A binder at this site faces two kinds of chemistry at once: charged arginines that are costly to strip of water, and nonpolar leucine, valine and tyrosine surfaces, spread over helix, strand and loop. The site belongs to ferrous iron transport protein A from Acidimicrobiales, and the binder is a nanobody. Every structure and binding outcome here comes from computation, not measurement.

Target sequence: MPLSDVAVGTTAVVRAVTPTDNRLEVRLEHVGFIPGTTVTVERRAPLGDPTVYVLRGYRLGLRRESARLIEVEVVETATSGPKGAHR

Starting nanobody: QVQLQESGGGLVQAGGSLRLSCAASGTLSDFALVGWYRQAPGKERELVASIFSDGSTNYADSVKGRFTISRDNAKNTVYLQMNSLKPEDTAVYYCAVIPLVVDVSSDDFEYWGQGTQVTVSS

Structure prediction before any mutation:
Amino acid sequence: MPLSDVAVGTTAVVRAVTPTDNRLEVRLEHVGFIPGTTVTVERRAPLGDPTVYVLRGYRLGLRRESARLIEVEVVETATSGPKGAHR
Amino acid sequence: QVQLQESGGGLVQAGGSLRLSCAASGTLSDFALVGWYRQAPGKERELVASIFSDGSTNYADSVKGRFTISRDNAKNTVYLQMNSLKPEDTAVYYCAVIPLVVDVSSDDFEYWGQGTQVTVSS
């Protein structure tokens, strides 16, 4: 499924990045979206876009038009990991 | 604003070694990704190595086993150790950083240094 459709608080694994005419997939791969990378959807900005993703130890904001290019498989749908009650 | 200054380039014989440094000013502690790129005359700029906040790295196939990227967050500095240098490694080497929140669509979001020349003689 597209990363842009993954709900906030969900963890997914990158499977592929869709090629584009402007080579945006190369830039997405350079910033860490490669097959096998885990990505967590942390939050959406107040206007609903961009969305903040956590991967490889850092936070990266992507607009929906970029995030929709990233094909993922959901592997965790709950916030049952290192859970902070104070979030 | 981030300002990046590369150093450590120069002329070296094939088989030799160099260590490049990228010193950052400003708020580099807010960046999660640092990369080294290179551009040889008449060629496109290519990614050489990158290091992420979690310490994981990526390398171009042409440099695996010869180059090592590392970072010292306390000094806001990233290093590229280049061993077993070949004439094909001759290029201007640039460091670049990616901020914590960017739009990666059509507009570039990387901050770049001015580059340092590496020349490997045969």

Numbering runs sequentially along each chain, not by an antibody scheme. Each round mutates the template, the best design so far, and is compared with it. Residues belong to the binder unless assigned to the target.

## Round 1: positions 32 and 104

Given Ala32 to Tyr and Val104 to Gln, predicted binding drops. In the template, Ala32 of CDR1 rests on target Tyr58, and Val104 of CDR3 on target Leu28 and Leu62. The variant has no reliable pose, so its contacts are unknown. Tyrosine may crowd the first spot, or glutamine may be too polar for the second.

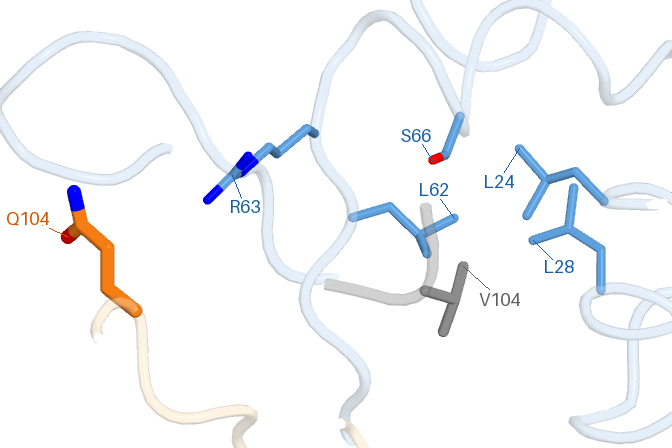
Val104 to Gln, overlaid on the template's pose near target Leu28 and Leu62, with the old side chain gray, the new one orange and target residues blue. Dashes in these pictures mark polar contacts in a single prediction; the discussion ignores those that don't recur across predictions.

## Round 2: positions 100 and 106

After Leu100 to Phe and Ser106 to Asp, predicted affinity is about unchanged. In CDR3, Leu100 only grazes the target strand from Tyr58 to Gly61, whereas Phe100 lies against its Arg59. Position 106 loses its backbone hydrogen bond to target Arg27. Gain and loss may cancel, and the template stays.

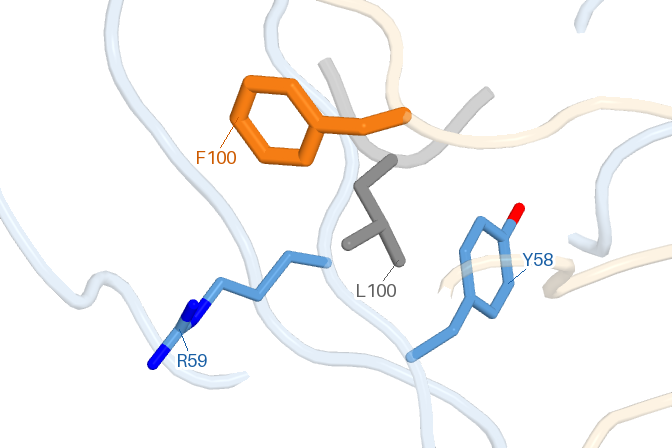
Leu100 to Phe beside target Tyr58 and Arg59.

## Round 3: positions 53 and 54

The mutations Ser53 to Tyr and Asp54 to Trp compromise predicted affinity. In the template's CDR2, Ser53 touches target Gly57, and Asp54 lies against target Arg56, bonding backbone to backbone. No credible complex emerges, perhaps because two large rings obstruct this close approach.

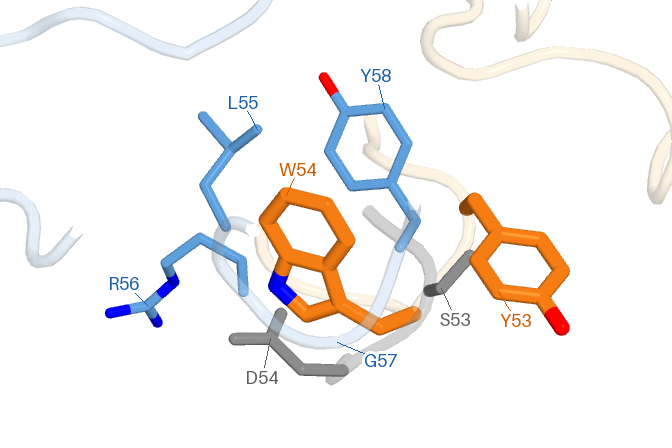
Ser53 to Tyr and Asp54 to Trp near target Arg56, Gly57 and Tyr58.

## Round 4: positions 56 and 100

The variant with Ser56 to Ile and Leu100 to Phe is predicted to bind worse, and its placement is uncertain. Ser56 of CDR2 hydrogen-bonds to target Arg56, which an isoleucine side chain cannot do. Since Phe100 is tolerated in round 2, albeit with another partner, suspicion falls on the lost hydroxyl.

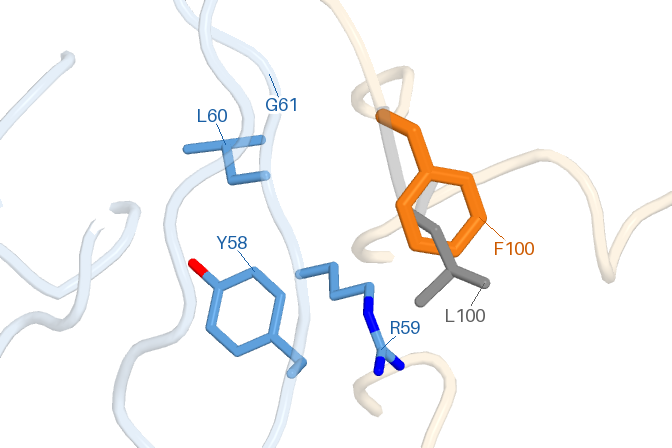
Leu100 to Phe along target Tyr58 to Gly61.

## Round 5: positions 52 and 102

With Phe52 to Tyr and Val102 to Asn, predicted affinity falls. Phe52 of CDR2 nestles among target Val31, Gly32, Arg56 and Tyr58, while Val102 of CDR3 skims target Leu60 to Leu62. Both mutations add polar groups that may be buried without partners, though no dependable pose confirms this.

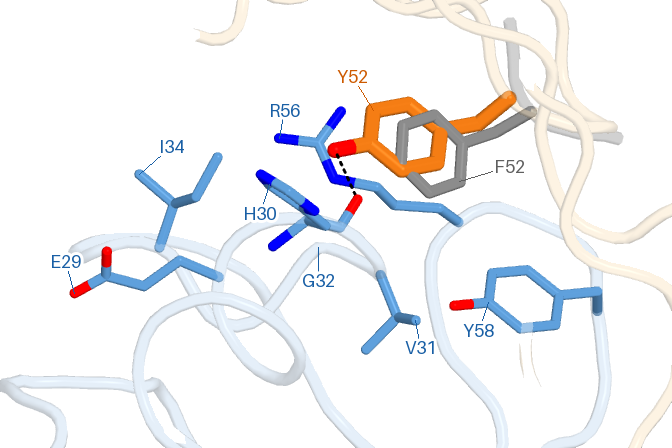
Phe52 to Tyr among target Val31, Gly32, Arg56 and Tyr58.

## Round 6: positions 52 and 109

Given Phe52 to Ile and Phe109 to Glu, modelled binding drops and the pose is unresolved. Both original rings cover target Val31, Phe109 doing so from CDR3. Isoleucine lacks a flat face and glutamate brings charge, so either could weaken this nonpolar contact.

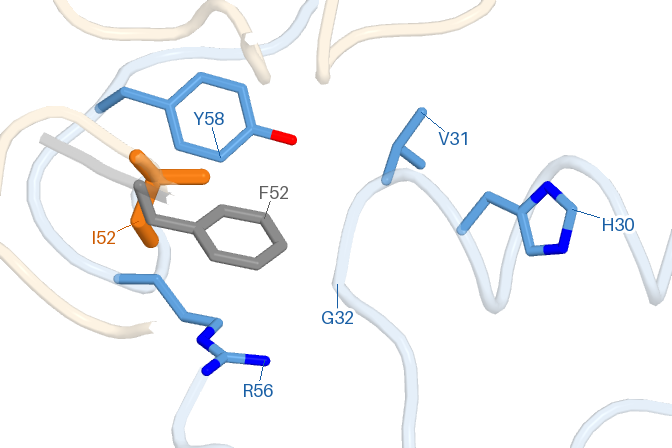
Phe52 to Ile, overlaid on the template's pose near target Val31 and Tyr58.

## Round 7: positions 56 and 105

After Ser56 to Asp and Ser105 to Asp, expected affinity is reduced, with no trustworthy pose. Ser56 bonds to target Arg56, and Ser105 of CDR3 makes a backbone hydrogen bond to target Arg27. Acids seem natural partners for arginines, but a salt bridge also needs suitable geometry, which may be missing here.

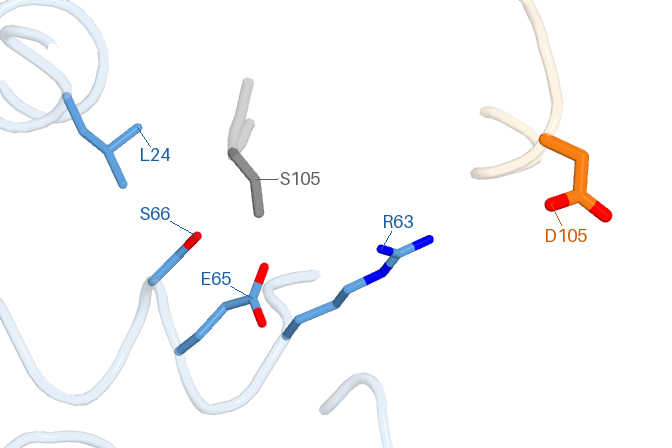
Ser105 to Asp, overlaid on the template's pose near target Leu24, Arg63, Glu65 and Ser66.

## Round 8: positions 52 and 58

The mutations Phe52 to Tyr and Asn58 to Tyr lower predicted affinity. Asn58 of CDR2 hydrogen-bonds to target Arg56, which Phe52 also touches. The variant finds no convincing placement, and added bulk around that arginine is a possible cause.

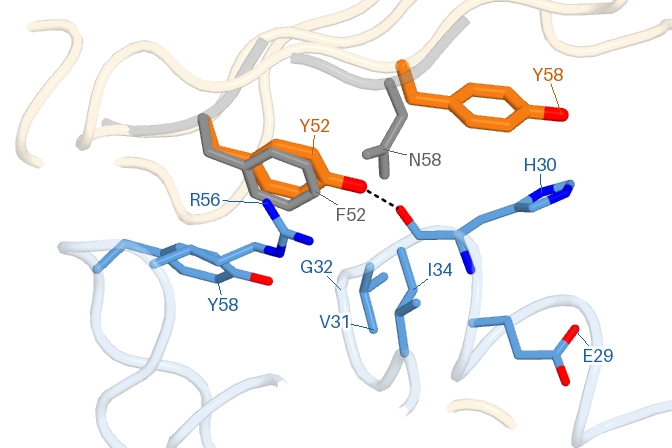
Phe52 to Tyr and Asn58 to Tyr near target Val31, Ile34 and Arg56.

## Round 9: positions 53 and 54

The variant with Ser53 to Ile and Asp54 to Glu is expected to bind worse and cannot be placed reliably. Glutamate preserves the charge, so its extra length or isoleucine's branching near the backbone may disturb the fit against target Arg56 and Gly57.

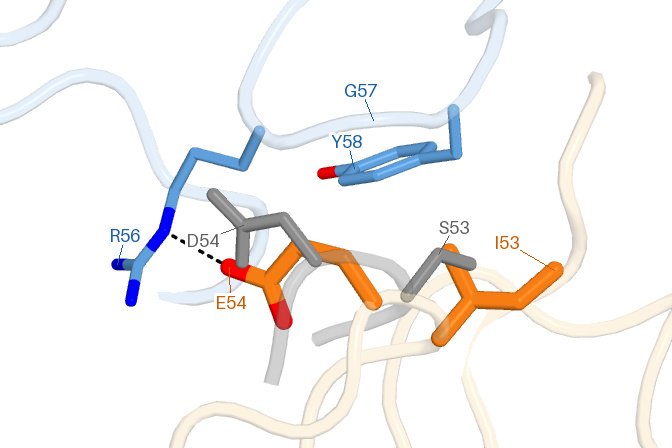
Ser53 to Ile and Asp54 to Glu beside target Arg56, Gly57 and Tyr58.

## Round 10: positions 52 and 100

With Phe52 to Asp and Leu100 to Trp, computed affinity falls and the pose is uncertain. Aspartate probably cannot replace the ring's packing on target Val31 and Tyr58, even with target Arg56 nearby. Tryptophan's bulk beside the target strand may also contribute.

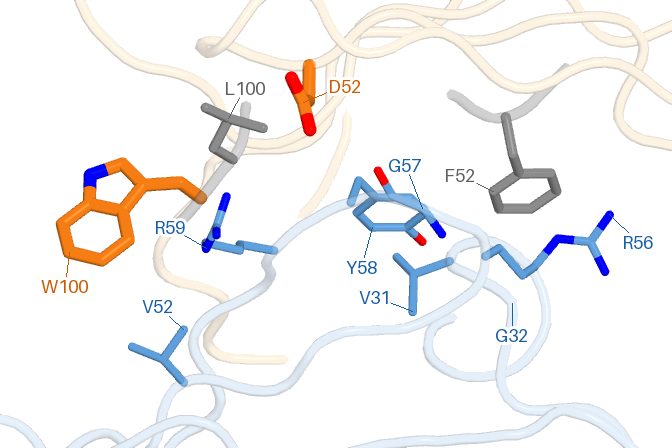
Phe52 to Asp and Leu100 to Trp near target Val31 and Arg56 to Arg59.

## Round 11: positions 103 and 104

Given Asp103 to His and Val104 to Ala, predicted binding drops, without a settled pose. Histidine removes the charge behind CDR3's salt bridge to target Arg63, and alanine offers less surface to target Leu28 and Leu62. Either loss could be responsible.

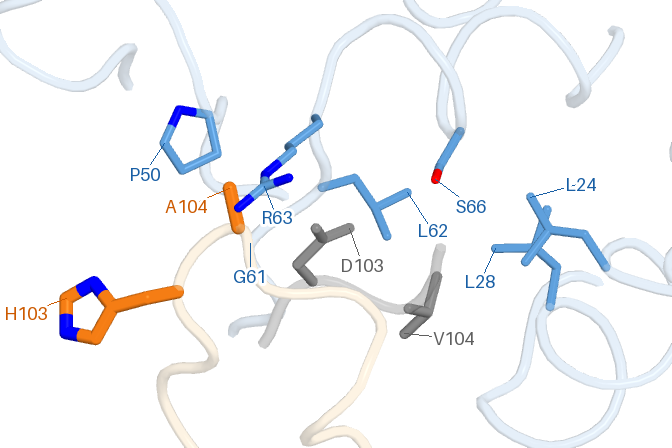
Asp103 to His and Val104 to Ala, overlaid on the template's pose near target Leu28, Leu62 and Arg63.

## Round 12: positions 56 and 106

After Ser56 to Gln and Ser106 to Tyr, modelled affinity is reduced and the complex is poorly defined. The serines bond to target Arg56 and Arg27 respectively. Nonpolar, acidic and now amide replacements at 56 all accompany losses, suggesting that serine's small size matters, although none is tested alone.

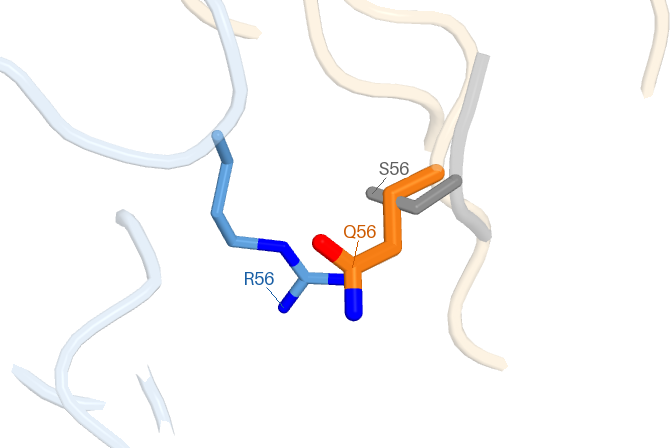
Ser56 to Gln, overlaid on the template's pose beside target Arg56.

## Round 13: positions 58 and 101

The mutations Asn58 to Asp and Val101 to Asn boost predicted affinity. Asp58 turns a hydrogen bond with target Arg56 into a salt bridge, adding charge with almost no change of shape. In CDR3, Val101 merely brushes target Gly61, but Asn101 bonds backbone to backbone with target Arg59, and Val104 gains contact with target Leu60. Either mutation may help, and both enter the template.

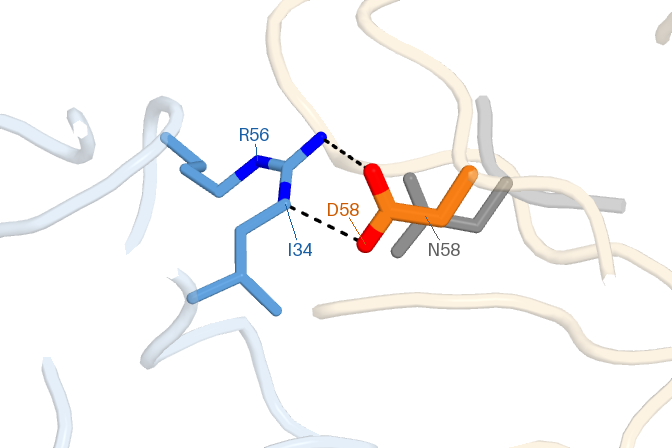
Asn58 to Asp near target Ile34 and Arg56.

## Round 14: positions 52 and 109

The variant with Phe52 to Val and Phe109 to Tyr is predicted to bind far worse than the new template, with no credible pose. Valine probably cannot span the target surface that Phe52 covers, and tyrosine adds a hydroxyl to a ring now resting on target Arg27 and Val31.

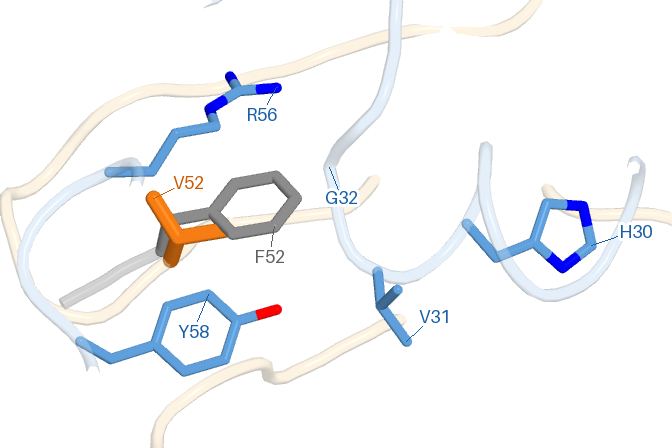
Phe52 to Val, overlaid on the template's pose near target Val31, Gly32, Arg56 and Tyr58.

## Round 15: positions 52 and 104

With Phe52 to Arg and Val104 to Ile, expected affinity falls steeply and the pose is unresolved. Arg52 would bring positive charge beside target Arg56. Val104 already fits among target Leu28, Val31, Leu60 and Leu62, where an extra carbon might crowd it.

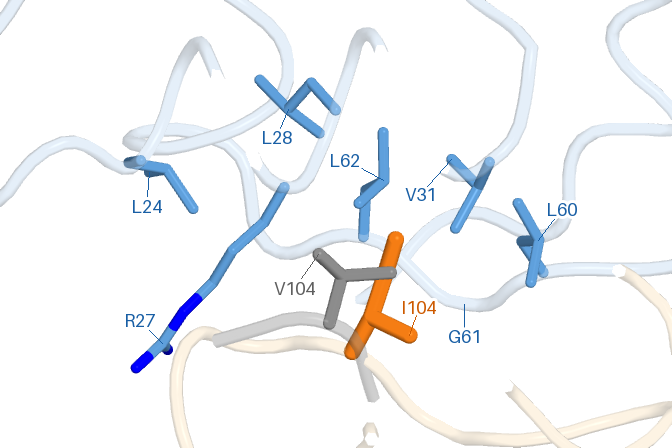
Val104 to Ile among target Leu28, Val31, Leu60 and Leu62.

## Round 16: positions 33 and 100

Given Leu33 to Pro and Leu100 to Pro, predicted binding rises, and the pose shifts. CDR1 position 33 moves from target Val31 to target Tyr58, which Ala32 and position 100 no longer press against. Pro100 gains a backbone hydrogen bond with target Gly61, and Ser53 one with target Arg56. Val102 reaches target Val31, while framework Tyr37 loses target His30. The prolines may stiffen their loops in a favorable shape, and both are carried forward.

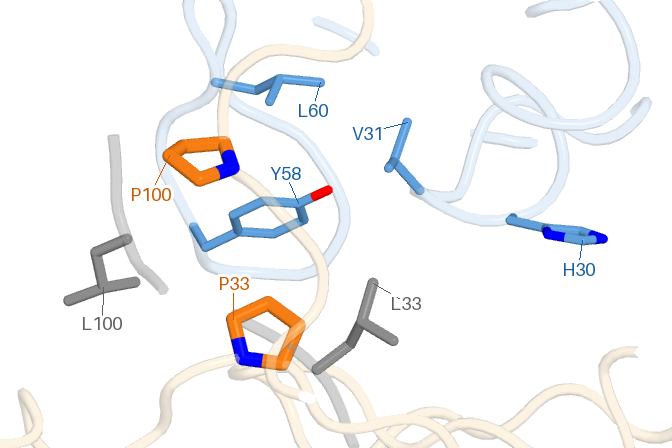
Leu33 to Pro and Leu100 to Pro near target His30, Val31, Tyr58 and Leu60.

## Round 17: positions 53 and 110

After Ser53 to Leu and Glu110 to Asp, predicted affinity is improved. Leu53 keeps the backbone bond to target Arg56 and extends its packing from target Gly57 to Tyr58. In CDR3, Glu110 has no consistent partner, but the shorter Asp110 forms a salt bridge with target Arg27. Tyr37 regains its hydrogen bond to target His30 and Val104 meets target Leu62, while Val102 leaves target Val31. Both mutations join the template, their shares of the gain unknown.

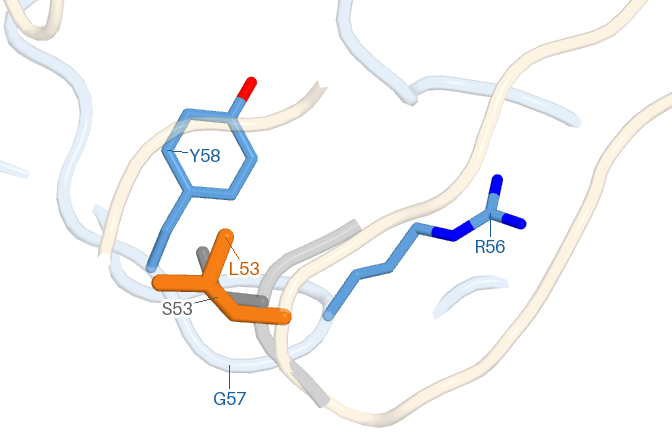
Ser53 to Leu beside target Arg56, Gly57 and Tyr58.

## Round 18: positions 58 and 101

The mutations Asp58 to Tyr and Asn101 to Asp severely compromise predicted affinity. The new tyrosine trades the salt bridge with target Arg56 for packing on target Ile34, and position 101 loses its faint touch on target Gly61. Phe52 parts from target Tyr58. New contacts with target His30 and Val26 apparently do not compensate, so the template stays.

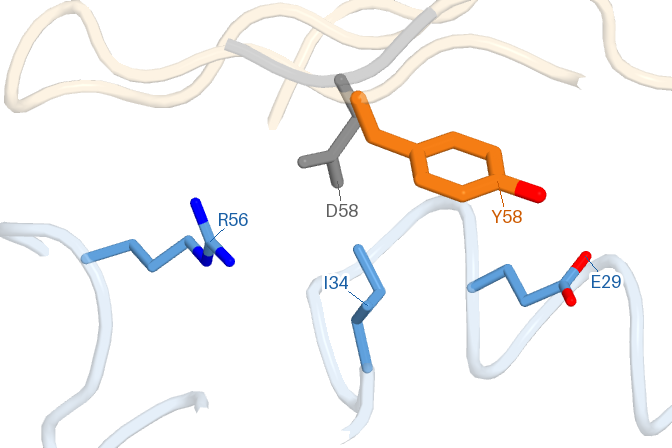
Asp58 to Tyr near target Glu29, Ile34 and Arg56.

## What the target asks of a binder

The best design is that of round 17, carrying Pro33, Leu53, Asp58, Pro100, Asn101 and Asp110. It is predicted to bind far better than the starting nanobody, with moderate confidence in the modelled interface.

Final nanobody: QVQLQESGGGLVQAGGSLRLSCAASGTLSDFAPVGWYRQAPGKERELVASIFLDGSTDYADSVKGRFTISRDNAKNTVYLQMNSLKPEDTAVYYCAVIPPNVDVSSDDFDYWGQGTQVTVSS

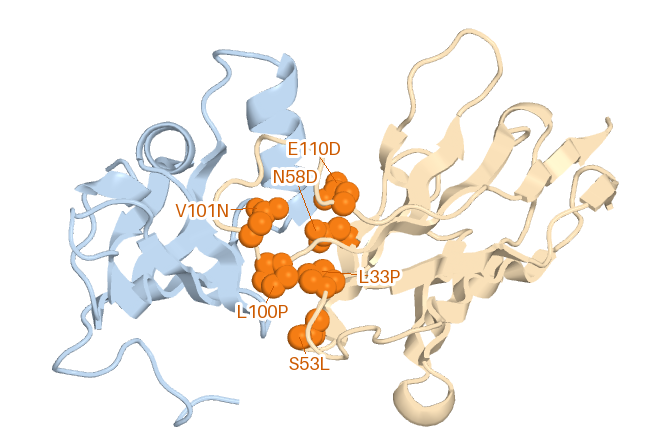
The final complex, with the target pale blue, the binder pale orange and side chains that differ from the start as orange spheres.

The predictions favor a closely fitted nonpolar center. Phe52 covers target Val31, Gly32 and Tyr58, and every variant replacing it fares worse. Pro33 and Leu53 also meet target Tyr58, Ile98 meets target Val31, and compact Val104 sits against target Val31, Leu60 and Leu62. Framework Tyr37 and Leu47 flank target His30.

Around this center, the models favor short polar side chains facing the arginines. Target Arg56 takes Asp58's salt bridge, Ser56's hydrogen bond and backbone bonds from positions 53 and 54. Target Arg27 pairs with Asp107 and Asp110, and target Arg63 lies against Asp103.

Because the mutations come in pairs, each single preference remains an inference. On that footing, the predictions argue against replacing Phe52, Asp54, Ser56 or Val104, against tyrosine at binder position 58, and against adding an acid simply because an arginine is near.